The target is a phospholipid/glycerol acyltransferase domain-containing protein from Prolixibacteraceae.

Target sequence: MIRASHHSILFPFFRNYVLWKMKRSLARTEIIGNVQDKGKAVLWIANHMSWWDGIWVLSLNGKTFRRKFHFMMLEEQLQKNWFFQFTGGFSVKKGTRSVLQSLNYAAELLQNPQNMVLMFPQGEIQSMHQRKFSFEKGIEKILQKAPKEVQVIFHVNFVDYLSQSKPTLFQYLTEYKGGTSHYEMEEAYNRFYRECLTAQSAKSS

Starting minibinder: MIDLEDLSDEELELYLDGFSVVMALMKALADGNPDAKIPLRDKDGKVIKVYKASEIDIKKDPDELMKYVEQIAKDKKEAIKKR

This is the structural model for those sequences.
Amino acid sequence: MIRASHHSILFPFFRNYVLWKMKRSLARTEIIGNVQDKGKAVLWIANHMSWWDGIWVLSLNGKTFRRKFHFMMLEEQLQKNWFFQFTGGFSVKKGTRSVLQSLNYAAELLQNPQNMVLMFPQGEIQSMHQRKFSFEKGIEKILQKAPKEVQVIFHVNFVDYLSQSKPTLFQYLTEYKGGTSHYEMEEAYNRFYRECLTAQSAKSS
Amino acid sequence: MIDLEDLSDEELELYLDGFSVVMALMKALADGNPDAKIPLRDKDGKVIKVYKASEIDIKKDPDELMKYVEQIAKDKKEAIKKR
Repeated sequence: MIRASHHSILFPFFRNYVLWKMKRSLARTEIIGNVQDKGKAVLWIANHMSWWDGIWVLSLNGKTFRRKFHFMMLEEQLQKNWFFQFTGGFSVKKGTRSVLQSLNYAAELLQNPQNMVLMFPQGEIQSMHQRKFSFEKGIEKILQKAPKEVQVIFHVNFVDYLSQSKPTLFQYLTEYKGGTSHYEMEEAYNRFYRECLTAQSAKSS
Repeated sequence: MIDLEDLSDEELELYLDGFSVVMALMKALADGNPDAKIPLRDKDGKVIKVYKASEIDIKKDPDELMKYVEQIAKDKKEAIKKR
């Protein structure tokens, strides 16, 4: 597996690039929800709509928990987009023994309260505006090996123009405090997503 | 090696433009499009220079990546001075 190796020059530039690109492409960003920072490592779960959705998490992290940014991505994709290794990316290779190595690495990162680990659940399109997310058993294994006090953050992003020329990014967040079963987490994330979608639809009225 | 603290706001903007071009070139290579051409434009949309994805030689080295960013920032700075 490929391990994260934050580069002392590339990563700060990448972080500034993210903020700059968001400022140029978005009318504004709105954060909905209030989560207490408990000083622990963060397992961060967010919806994935495009390749660049990680930059929205990096931005929100800078405004909230300010943990050292790490994210899990498919090894084939990290090999093709190799620079992500130097901005916090680490690899997983599905259907192989190396999955355990990647889960162990994620749990190791979460030993340090200065770290966060971003994971994207698999999303299925149910209709044009609805998603259903599924969680793999690996998230249980990470939490099983990580410190019990790790905060699990649910994050949902929506982009909406609201009759503007540039879209507004709406970032909803909450802390998950339930059990570590991937089925329980999956159900809770989908419930949170539906609540966010309802709140988002009300903004059009 | 460049340091963000040493850059003026204007210089930082040039470097971020350079970074955007490099990201597009690397995305093109990752997508298997080595013939992709990414234009560097001035504020009026006029093409300053065109960069071809197959012509960059950035091995798996973040230092080389940042050298290309710096070079593209210099290319734009020079073009602005000549107008």

All structures and binding outcomes here come from a prediction model and its scoring, not from experiments.

The first candidate puts alanine in place of the binder's Leu16 and glutamate in place of Met66, and is far inferior to the starting design by the score. Leu16, on helix 1, lay against the target's Asn16, Tyr17 and Trp20, while Met66, on helix 2, covered target Ile9, Leu10 and Phe13. Neither replacement holds a contact and the binder shifts, probably for lack of nonpolar packing. The starting design remains the current lead.

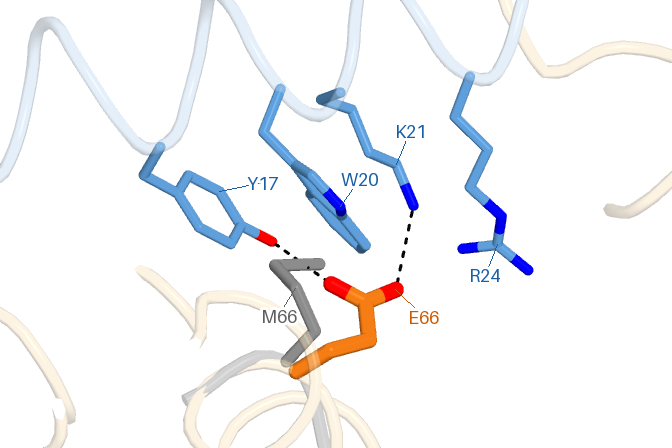
Glutamate (orange) in place of Met66 (gray), with target Tyr17, Trp20, Lys21 and Arg24 (blue) and the old binder overlaid on the new pose. Each close-up shows one of several predicted models, with close polar atoms joined by dashes; the text goes by what most predictions agree on, which may be fewer bonds.

With phenylalanine in place of Leu12 and arginine in place of Glu13, both on helix 1, the binder underperforms in silico. Phe12 rests more fully on target Phe13 and Asn16, but Glu13's hydrogen bond to target Trp20 and salt bridge to target Arg24 disappear. Reversing the charge near that arginine may outweigh the added packing.

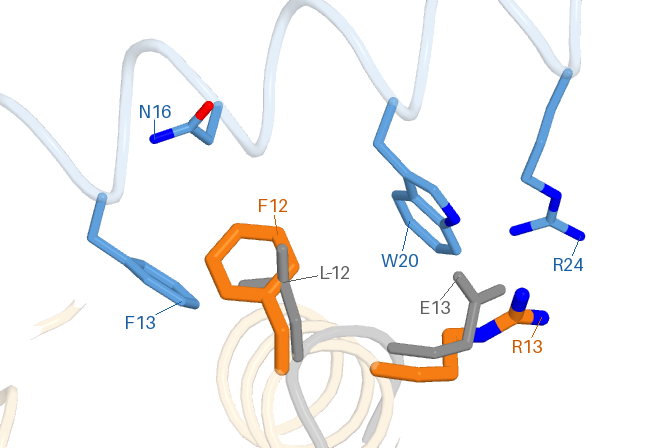
Phenylalanine in place of Leu12 and arginine in place of Glu13, with target Phe13, Asn16, Trp20 and Arg24.

Alanine in place of Phe19 and phenylalanine in place of Met26 make binding much less likely, by the model. From helix 1, Phe19 reached target Leu10, Phe14 and Tyr17, and Met26 met target Trp82 and Phe83. The candidate cannot be placed reliably, so a cavity at 19 or crowding at 26 is only conjecture.

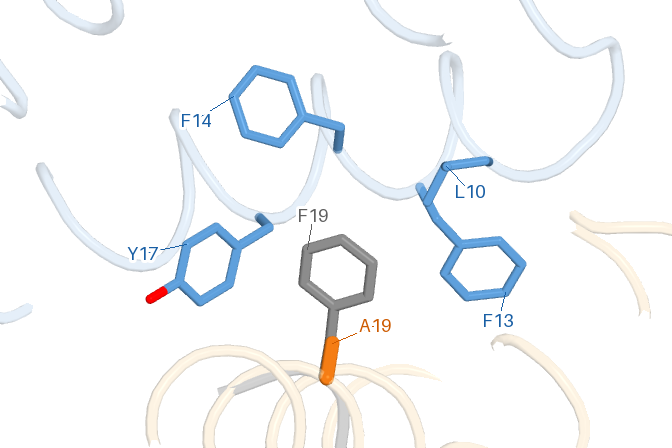
Alanine in place of Phe19, overlaid on the earlier pose, with target Leu10, Phe13, Phe14 and Tyr17.

Next come glutamate in place of Tyr15 and tryptophan in place of Phe19, a pair that underperforms badly in silico. Position 15 lets go of target Phe13. Trp19 keeps target Phe14 and Tyr17 but trades Leu10 for Phe13, and the binder moves, pulling its Glu13 off target Trp20. The new charge, the larger ring or both may disturb the fit.

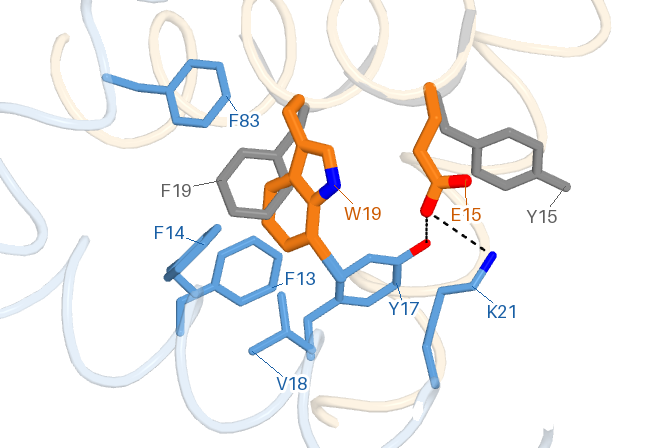
Tryptophan in place of Phe19 and glutamate in place of Tyr15, with target Phe13, Phe14, Tyr17 and Phe83 and the old binder overlaid on the new pose.

A candidate with glutamine in place of Ala30 and leucine in place of Pro62 is far inferior by the score. Ala30 touched target Lys80, and Pro62, at the start of helix 2, nestled among target His7, Leu10 and Phe86. These sites may prefer compact residues, but there is no dependable pose to check.

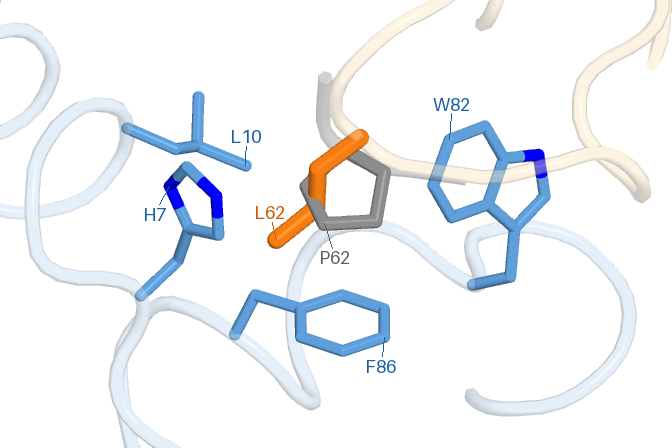
Leucine in place of Pro62, overlaid on the earlier pose, with target His7, Leu10, Trp82 and Phe86.

With leucine in place of Ile2 and phenylalanine in place of Leu16, the binder outperforms the current lead in silico. Phe16 keeps leucine's partners and adds target Phe13, plausibly because a flat ring suits this aromatic patch. Loop residue 2 moves from target Phe13 to Ile9. The binder's Ser20 gains a hydrogen bond to target Tyr17, while its Glu13 loses the one to target Trp20. Both changes carry forward in the new lead.

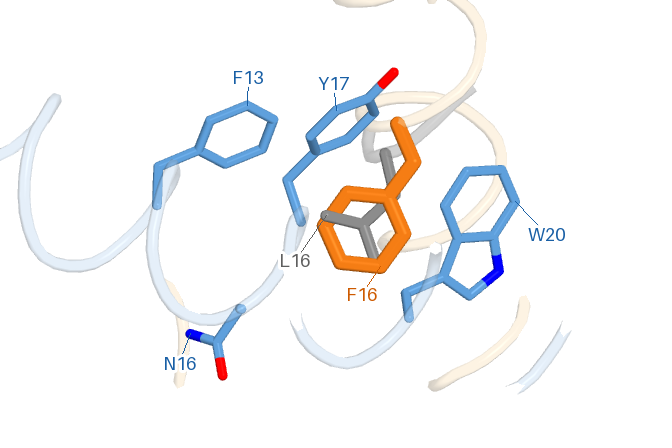
Phenylalanine in place of Leu16, with target Phe13, Asn16, Tyr17 and Trp20.

Valine in place of Ile58 and asparagine in place of Asp61 leave the score about level. In the loop before helix 2, valine leans on target Trp82 as isoleucine did, and residue 61 still only grazes that ring. Neither change is kept.

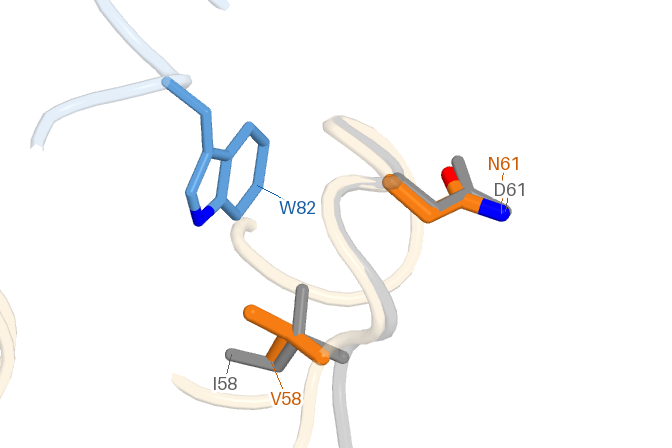
Valine in place of Ile58 and asparagine in place of Asp61, with target Trp82.

Given threonine in place of Ser8 and alanine in place of Tyr15, the candidate is about as likely to bind, by the model. Loop position 8 makes no lasting contact either way. Alanine still reaches target Phe13, suggesting that the tyrosine ring is dispensable. The current lead stands.

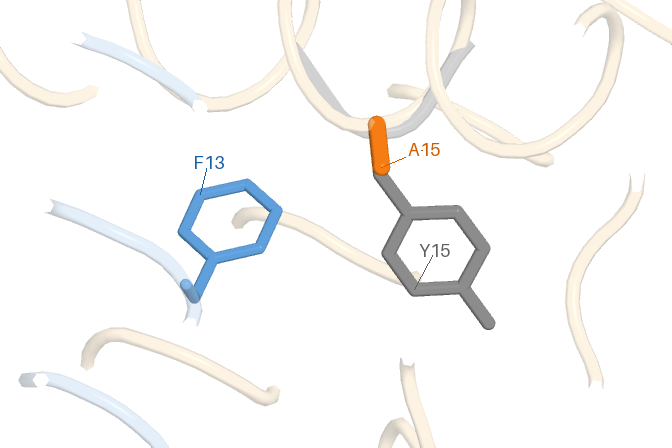
Alanine in place of Tyr15, with target Phe13.

Asparagine in place of both Asp3 and Asp61 performs on a par with the current lead in silico and is not adopted. Residue 3 stays clear of the target and residue 61 still skims target Trp82, so these loop charges seem to matter little. The binder's Met66 slips off target Ile9 at no evident cost.

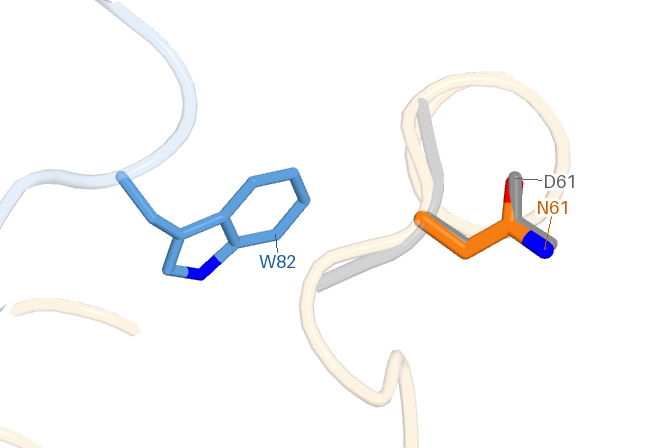
Asparagine in place of Asp61, with target Trp82.

Asparagine in place of Leu2, together with isoleucine in place of Phe19, is much inferior by the score. Polar Asn2 leaves target Ile9, and Ile19 retains target Phe13 and Tyr17 but misses Phe14. The binder resettles, and its Phe16 loses target Phe13. A shorter, branched side chain may not span what the ring did, though the loop change could also contribute.

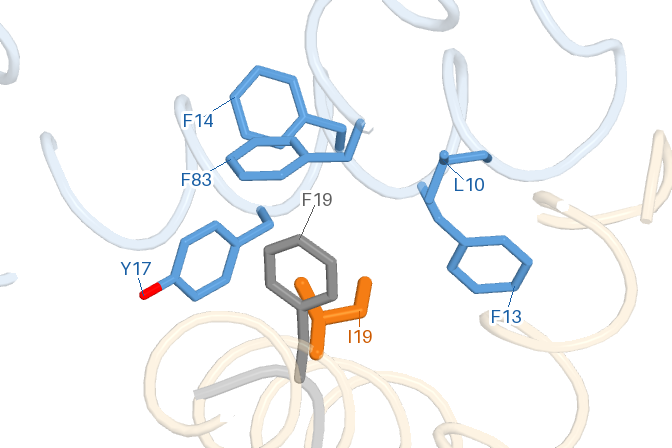
Isoleucine in place of Phe19, with target Leu10, Phe13, Phe14, Tyr17 and Phe83.

The next candidate has tryptophan in place of Phe16 and asparagine in place of Lys60, and underperforms by a wide margin in silico. Trp16 keeps target Phe13, Tyr17 and Trp20, losing only Asn16, and loop residue 60 stays against target Trp82. Such modest differences in contact do not explain so large a drop.

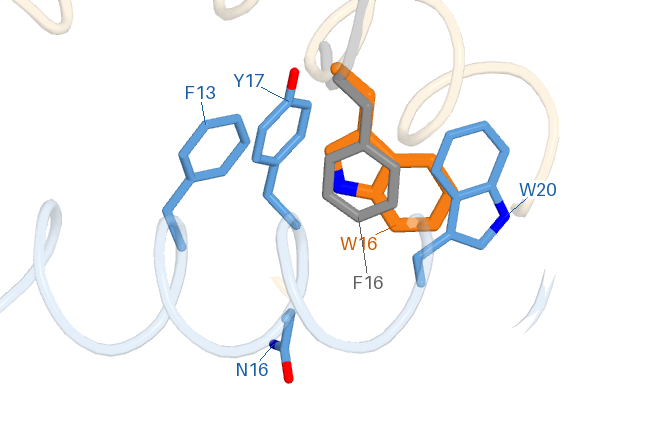
Tryptophan in place of Phe16, with target Phe13, Asn16, Tyr17 and Trp20.

Phenylalanine in place of Tyr15 and leucine in place of Phe16 give a design less likely to bind, by the model. Position 15 holds on to target Phe13, but position 16 loses it. The binder's Ser20 gives up its hydrogen bond to target Tyr17, and its Glu13 regains the one to target Trp20. This reversal occurs with Leu2 still present, which suggests that Phe16 mattered in the earlier gain.

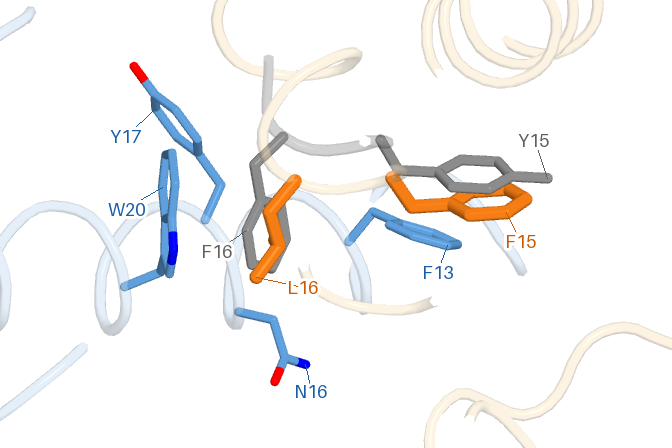
Leucine in place of Phe16 and phenylalanine in place of Tyr15, with target Phe13, Asn16, Tyr17 and Trp20.

With isoleucine in place of Glu13 and tryptophan in place of Pro62, the binder is far inferior by the score. Ile13 sits more firmly on target Trp20, and Trp62 hydrogen-bonds to target His7 while exchanging Phe86 for Ile9. However, the binder moves: its Asp63 loses the hydrogen bond to target His7, and its Met66 leaves target Ile9 and Leu10. The bulky ring may be displacing helix 2.

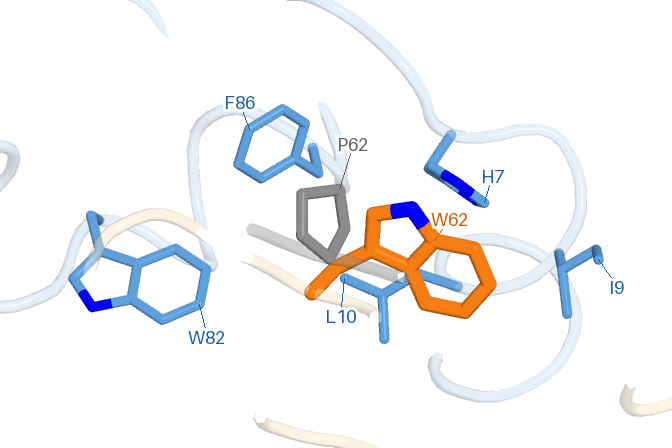
Tryptophan in place of Pro62, with target His7, Ile9, Leu10, Trp82 and Phe86.

Glutamate in place of Phe16 and glycine in place of Asp31 make the candidate much less likely to bind, by the model. No trustworthy pose emerges. A charge is probably costly among the target rings that surrounded Phe16. Asp31 had no stable target partner, but glycine could loosen helix 1.

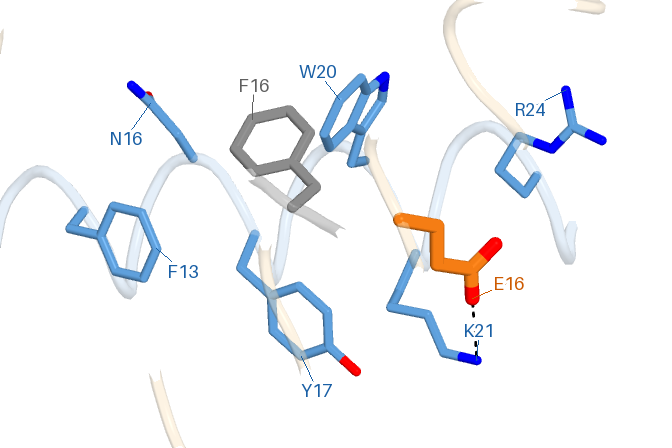
Glutamate in place of Phe16, with target Phe13, Asn16, Tyr17, Trp20, Lys21 and Arg24.

Tyrosine in place of Glu13, paired with threonine in place of Phe16, roughly matches the current lead in silico. Position 13 loses its faint touch on target Trp20. Thr16 gives up target Phe13 and Tyr17, but keeps Trp20 and hydrogen-bonds to target Asn16. Meanwhile the binder's Leu2 and Leu7 close onto target Phe13, and its Leu4 onto target Asn16, which may compensate for the missing ring. The pair is not carried forward.

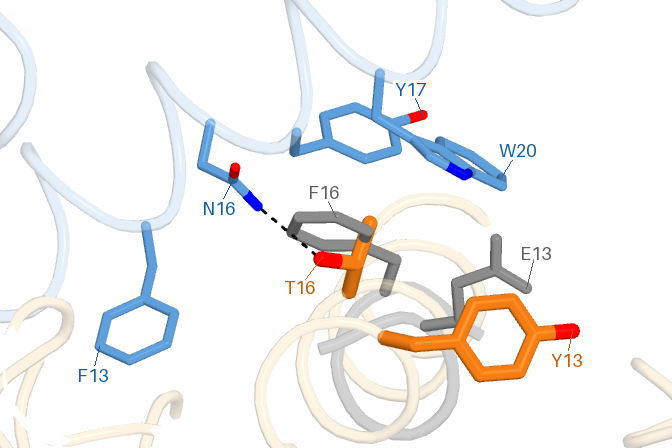
Threonine in place of Phe16 and tyrosine in place of Glu13, with target Phe13, Asn16, Tyr17 and Trp20.

A candidate with glutamate in place of Ser20 and asparagine in place of Asp61 is superior by the score and becomes the current lead. On helix 1, Glu20 preserves serine's hydrogen bond to target Tyr17, lies along that ring and forms a salt bridge with target Lys21. The binder's Met23 also picks up target Tyr17. Asn61 still only brushes target Trp82 and appeared in two neutral candidates, so glutamate's reach and charge are the likelier explanation, although that change is never tested alone.

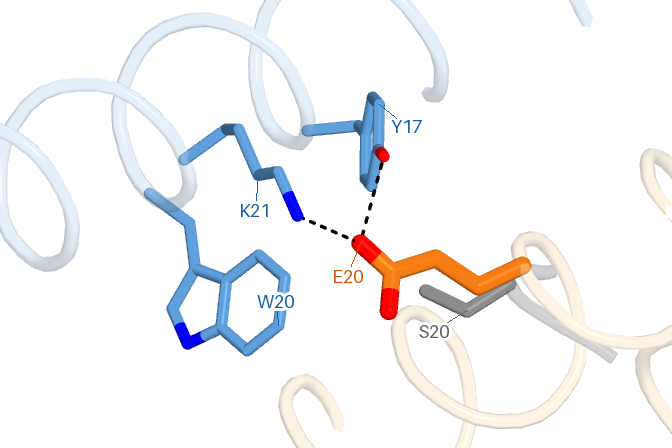
Glutamate in place of Ser20, with target Tyr17, Trp20 and Lys21.

This candidate, carrying Leu2, Phe16, Glu20 and Asn61, is the best overall and outperforms the starting design in silico.

Final sequence: MLDLEDLSDEELELYFDGFEVVMALMKALADGNPDAKIPLRDKDGKVIKVYKASEIDIKKNPDELMKYVEQIAKDKKEAIKKR

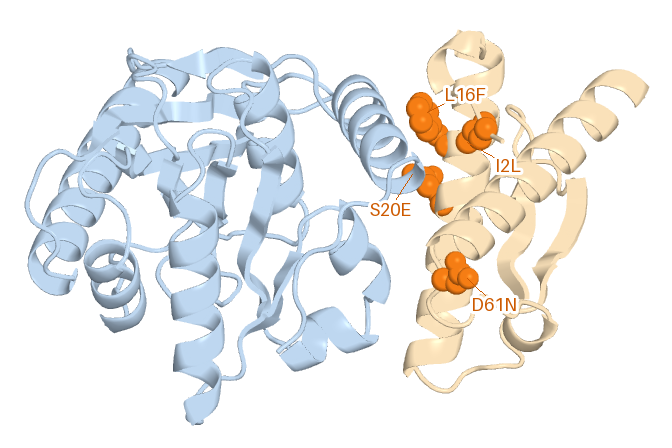
The final complex, with the target pale blue, the binder pale orange and the side chains that differ from the start as orange spheres.

The predictions favor a binder that covers the target's Phe13, Phe14, Tyr17 and Trp20 with well-fitted nonpolar side chains, chiefly phenylalanines at binder positions 16 and 19. Threonine at 16 is tolerated in a candidate where loop leucines fill in. At the edge of this patch, they favor glutamate at binder position 20, within reach of target Tyr17 and Lys21. The binder's Pro62, Asp63, Leu65 and Met66 together hold the region around target His7 and Leu10, while its Met23, Met26, Ile58 and Lys60 cover target Trp82 and Phe83. Binder positions 3, 8 and 61 accept mild changes, and alanine suffices at 15.

As for what to avoid, the evidence comes from paired changes, so each assignment is tentative. The predictions disfavor alanine or tryptophan at binder position 16, smaller or larger residues at 19, bulk at 62, arginine at 13, and glutamate at 15, 16 or 66, where the binder faces a largely nonpolar surface.